The target is the gliding motility regulatory protein FrzE.

Target sequence: DISNEVREQLDRVESDLHMLRDDAFRFVRRNDDGINTLHGNLAKMADHVAEARLVPLSTVFDAFPRAVREMSRTQGKEVDLVIENADIGVDRSMLGDVRDALVHLLRNSVDHGVESPDTRQQLGKPLNGRIRIRVRVDGDMLHIEVEDDGRGIDPERLRQAAISKRLINAVQAAALSEREAIELIFRPGFSTRDQVSELSGRGVGMDVVKRKVETLGGSVGVSSRIGRGSTITLRLPQSL

Starting nanobody, numbered sequentially along its chain: QVQLVESGGGMVQPGGSLRLSCAASGFTFRDYYMSWVRRAPGKGPEWVSEINSEGSSTYYADSVKGRFTISRDNAKNTLYLQMNSLKPEDTALYYCAAEPDNWGFEDWQYWGQGTQVTVSS

All structures, and all gains and losses in binding, are computed predictions that no measurement has confirmed.

## Step 1: Ser57His/Phe105His

The nanobody's Ser57, in CDR2, hydrogen-bonds to the backbone of target Thr74, while its Phe105, in CDR3, rests against target Ala161 and Phe190. What happens if both become histidine?

The predicted loss is large, and the starting design remains the baseline. No reliable complex emerges. A polar imidazole may suit the nonpolar patch less well than a phenyl ring, but either swap could be responsible.

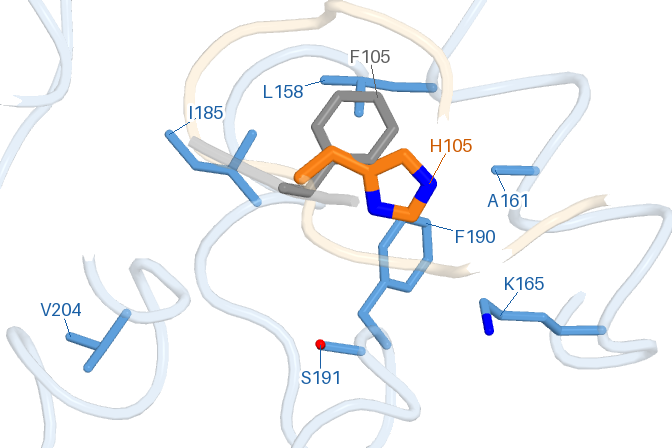
Phe105His near target Ala161 and Phe190, with the old side chain gray, the new one orange and target residues blue. Throughout, dashed lines are the polar contacts of just the one model drawn; the text goes by what most predictions agree on, which may be fewer bonds.

## Step 2: Gly104Leu

Binder Gly104 hydrogen-bonds through its backbone to target Asn108. How does leucine fare here?

It brings a large predicted loss, so glycine stays. The binding geometry becomes uncertain. Plausibly there is no room for a side chain, or the loop needs backbone angles that glycine adopts most easily.

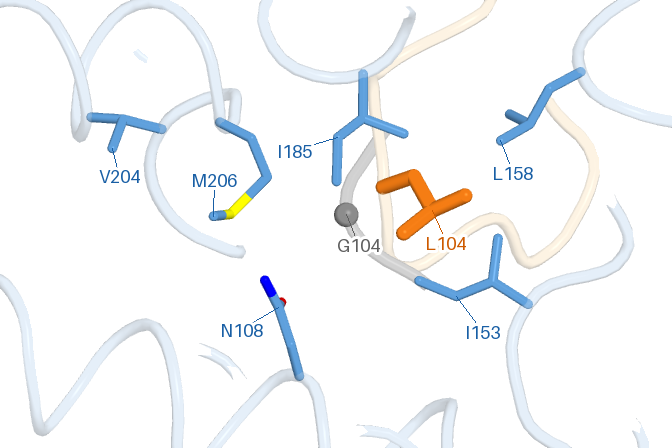
Gly104Leu among target Asn108, Ile153, Ile185 and Met206.

## Step 3: Ser56Thr/Phe105Trp

Binder Ser56 only grazes target Thr74 and Gln75, and binder Phe105 lies on target Ala161 and Phe190. What does enlarging both do?

The result is a predicted loss, and neither swap is kept. The nanobody cannot be placed with confidence. Tryptophan may be too bulky for the patch, though its effect cannot be separated from the threonine's.

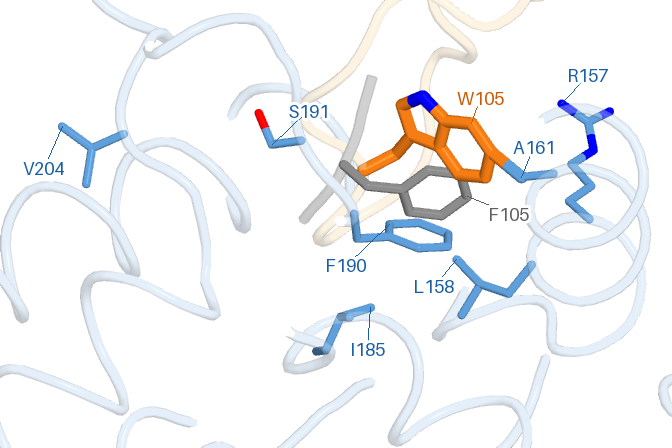
Phe105Trp with target Leu158, Ala161 and Phe190.

## Step 4: Asn102Phe/Phe105Tyr

Binder Asn102 hydrogen-bonds to target Arg157 and, through its backbone, to target His112. What if it becomes phenylalanine while binder Phe105, against target Ala161 and Phe190, acquires a hydroxyl?

The pair gives a predicted gain and becomes the baseline. Phe102 trades those hydrogen bonds for packing against target Arg157 and Leu158, while Tyr105 keeps the old ring's contacts and also reaches target Lys165. Burying more nonpolar surface probably helps, but neither swap can take the credit alone.

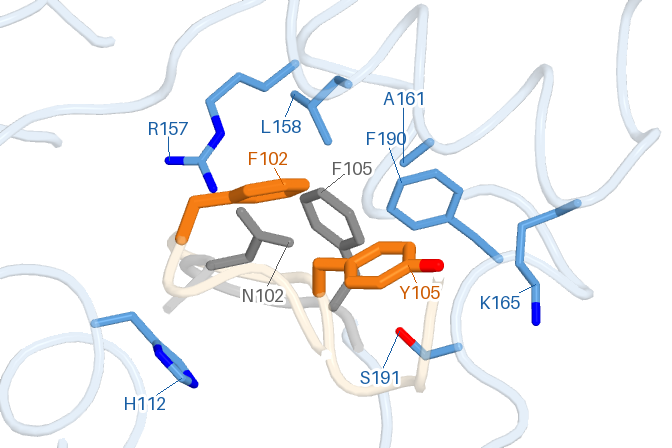
Asn102Phe/Phe105Tyr with target Arg157, Leu158, Ala161, Lys165 and Phe190.

## Step 5: Tyr32Phe/Phe102Asn

Binder Tyr32, in CDR1, brushes target Arg157, and binder Phe102 sits against target Arg157 and Leu158. What follows from removing the tyrosine's hydroxyl and restoring the asparagine?

A large predicted loss follows, leaving the baseline unchanged. There is no dependable structure to inspect. The result fits a useful role for the ring at 102, although the missing hydroxyl may matter too.

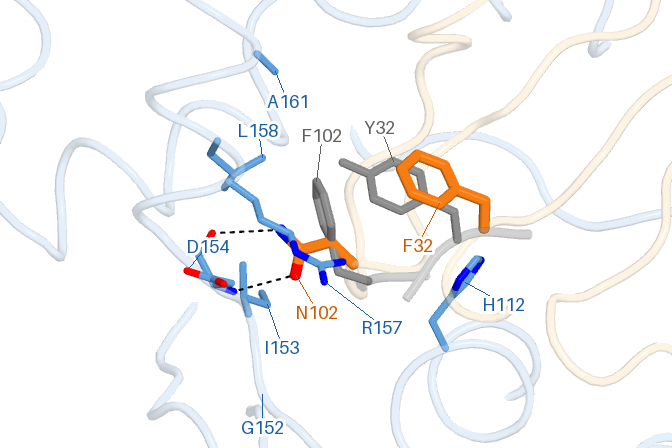
Tyr32Phe/Phe102Asn with target His112, Arg157 and Leu158.

## Step 6: Pro100Gln

Binder Pro100 makes only glancing contact with target Arg157. What is the effect of a flexible, polar glutamine?

Proline is retained, because the swap causes a large predicted loss and leaves the docking uncertain. So light a contact hardly explains this. More likely, proline's restricted backbone helps hold CDR3 in shape.

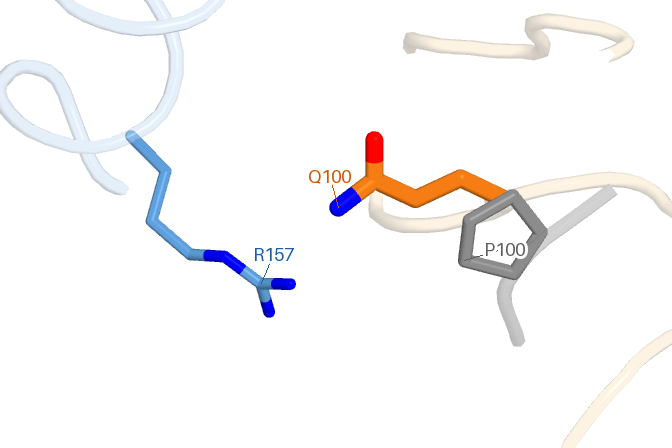
Pro100Gln near target Arg157, with the old binder laid onto the new pose.

## Step 7: Gln109Glu

Binder Gln109 lies just within reach of target Ala161 and Ser164. What comes of giving it a negative charge with little change in shape?

This is a predicted gain, and Glu109 joins the baseline. It forms a salt bridge with target Arg157, which also picks up a hydrogen bond from binder Tyr32 and packing from binder Pro100. Binder Phe102 now meets target Ile153, while binder Asp107 stops packing against target Thr192. The carboxylate may hold the arginine where neighboring binder residues can engage it.

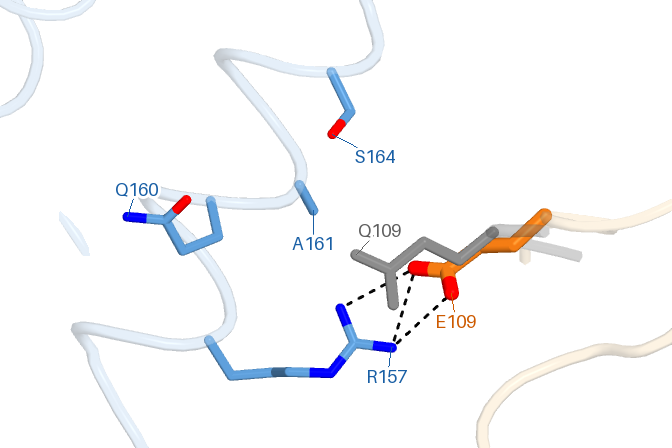
Gln109Glu with target Arg157, Ala161 and Ser164.

## Step 8: Pro100Glu

Binder Pro100 now leans on the positively charged target Arg157. How does a glutamate do in its place?

The swap is dropped after a large predicted loss, with no trustworthy placement of the binder. Glutamine and glutamate both fare badly here, which suggests that proline's shape matters more than a possible charge pair.

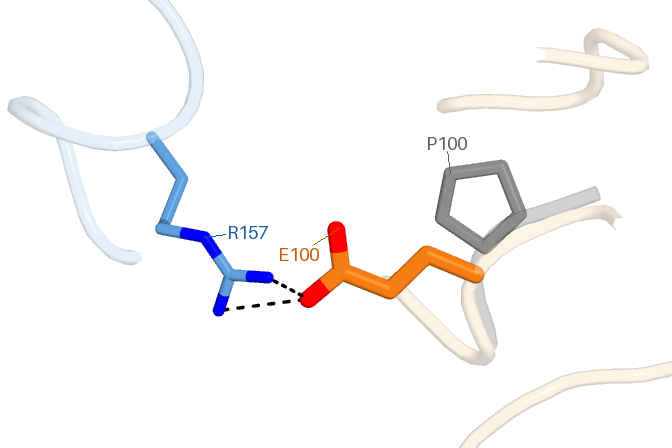
Pro100Glu beside target Arg157.

## Step 9: Asp107Tyr

Binder Asp107 makes a salt bridge with target Lys165 and a hydrogen bond to target Thr192. What does an aromatic replacement do?

It produces a large predicted loss and is not kept. Tyr107 packs against target Lys165 but makes neither polar interaction. Elsewhere, binder Tyr32 loses its hydrogen bond to target Arg157, and binder Gly104 and Glu106 lose their backbone bonds to target Ser191. New contacts from binder Trp47, Asp101 and Phe102 apparently fail to compensate. The acid probably anchors this stretch of the loop.

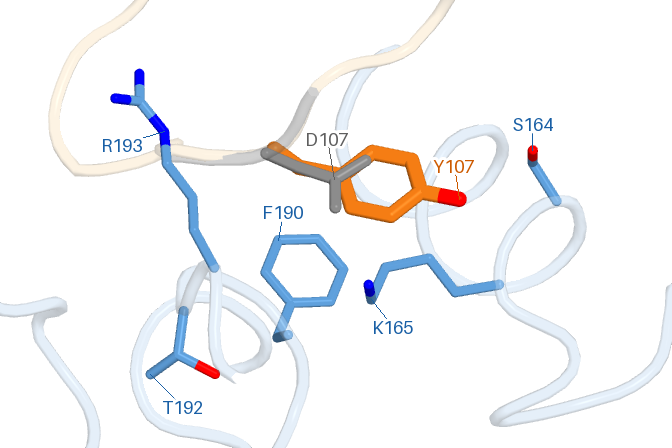
Asp107Tyr with target Lys165, Phe190 and Thr192.

## Step 10: Asp107Glu

The baseline still has Asp107, paired with target Lys165 and hydrogen-bonded to target Thr192. What if this side chain grows by one methylene?

A predicted gain results, and Glu107 is carried forward. It preserves both interactions and adds a hydrogen bond to the backbone of target Thr192. Unlike tyrosine, glutamate keeps the charge, and its extra reach seems to position the carboxylate better.

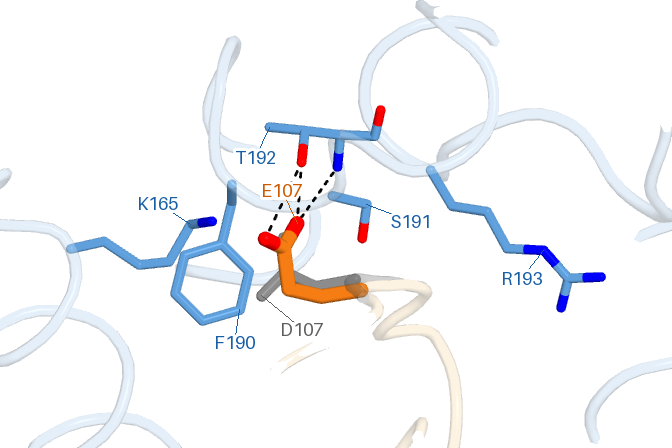
Asp107Glu with target Lys165, Ser191 and Thr192.

## Step 11: Glu99Pro

Binder Glu99 lies along target Arg193 and forms a salt bridge with it. How does the design respond to proline here?

It suffers a large predicted loss, so Glu99 remains. No convincing bound arrangement is found. Proline cannot make the salt bridge and also constrains the backbone beside binder Pro100, and either effect could be costly.

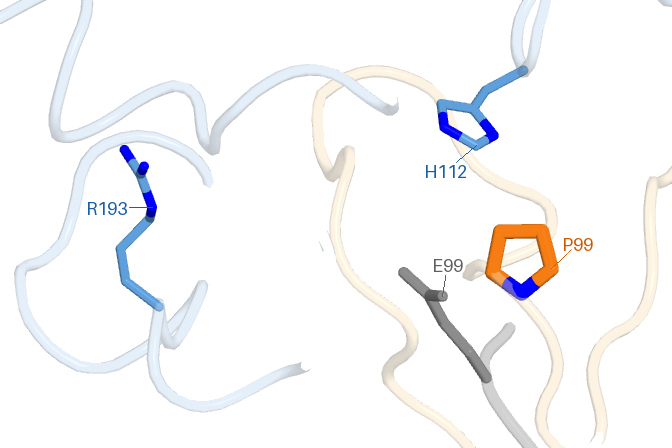
Glu99Pro with target His112 and Arg193.

## Step 12: Trp103Met/Glu107Thr

Binder Trp103 nestles among target Leu105, Asn108, Ile153, Ile185, Met206 and Ile232 and hydrogen-bonds to target Ser109. Binder Glu107 engages target Lys165 and Thr192. What happens when both shrink?

Together they give a large predicted loss, and the baseline stands. The new contacts cannot be read reliably. Methionine probably underfills the largely hydrophobic pocket, and threonine has no charge to offer the lysine, but each swap's share is unknown.

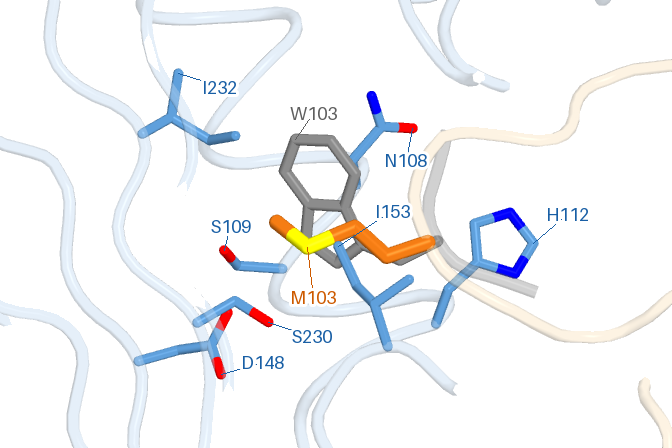
Trp103Met among target Asn108, Ser109, Ile153 and Ile232.

## Step 13: Glu109Tyr

Binder Glu109 is salt-bridged to target Arg157. Arginine can pair with acids or stack on aromatic rings, so how does tyrosine compare?

Tyrosine is set aside with a large predicted loss. The modelled complex is too uncertain to interpret, but the missing charge pair is a likely cause.

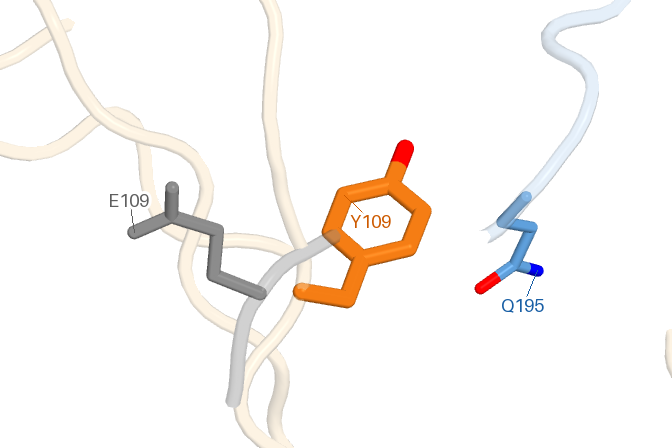
Glu109Tyr near target Gln195, with the old binder laid onto the new pose.

## Step 14: Glu109Gln

What if binder Glu109, still paired with target Arg157, returns to glutamine?

The predicted loss is large, and glutamate stays. No binding mode is firmly established. Since the two residues are so alike in shape, charge is probably what counts. Earlier baselines did dock with Gln109, however, so the contacts do not fully explain the size of the drop.

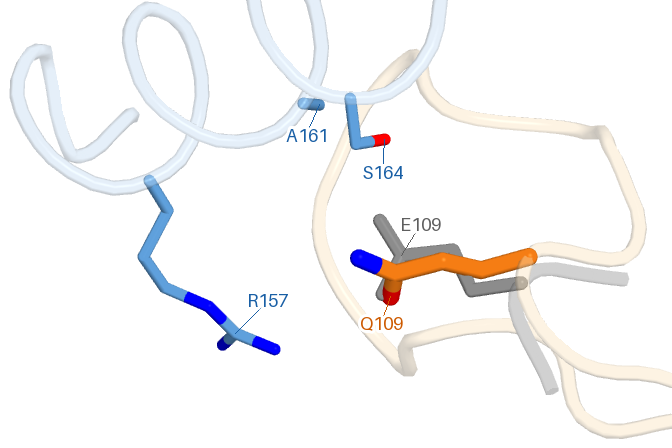
Glu109Gln with target Arg157, Ala161 and Ser164.

## What the predictions favor

The best design is the baseline from step 10. It carries Asn102Phe/Phe105Tyr/Asp107Glu/Gln109Glu and shows a large predicted gain over the start.

Final sequence: QVQLVESGGGMVQPGGSLRLSCAASGFTFRDYYMSWVRRAPGKGPEWVSEINSEGSSTYYADSVKGRFTISRDNAKNTLYLQMNSLKPEDTALYYCAAEPDFWGYEEWEYWGQGTQVTVSS

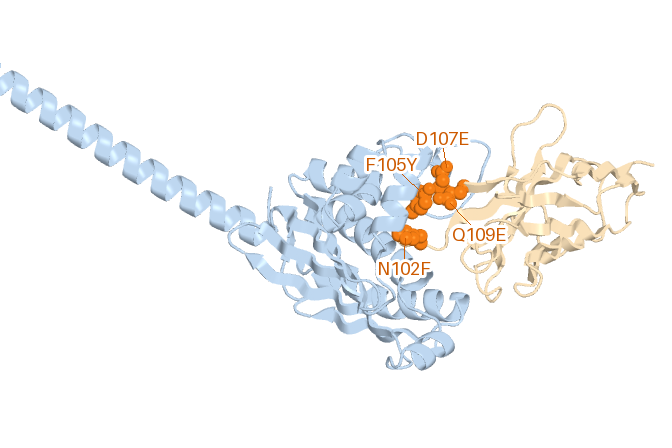
The whole final complex, with the target pale blue, the binder pale orange and side chains that differ from the start as orange spheres.

The predictions favor a CDR3 with an aromatic center. Binder Trp103 fills the hydrophobic pocket, Phe102 covers target Ile153, Asp154, Arg157 and Leu158, and Tyr105 rests on target Ala161 and Phe190. These positions change only in paired swaps, so their individual contributions are inferred.

Around that center, acids meet the target's basic residues: binder Glu99 pairs with Arg193, Asp101 with Arg151, Glu107 with Lys165 and Glu109 with Arg157. Single swaps support glutamate at 107 and 109 most directly. Outside CDR3, binder Glu50 pairs with target Arg193 and Arg202, and the binder's polar Tyr33, Asn52, Ser56, Ser57 and Tyr59 hydrogen-bond to target Thr74 or Gln75.

The predictions disfavor removing the acids at binder positions 99, 107 and 109, and possibly placing histidine or tryptophan at 105 or shrinking Trp103. They also favor keeping Pro100 and Gly104, which probably shape the loop so that its rings and charges reach their partners.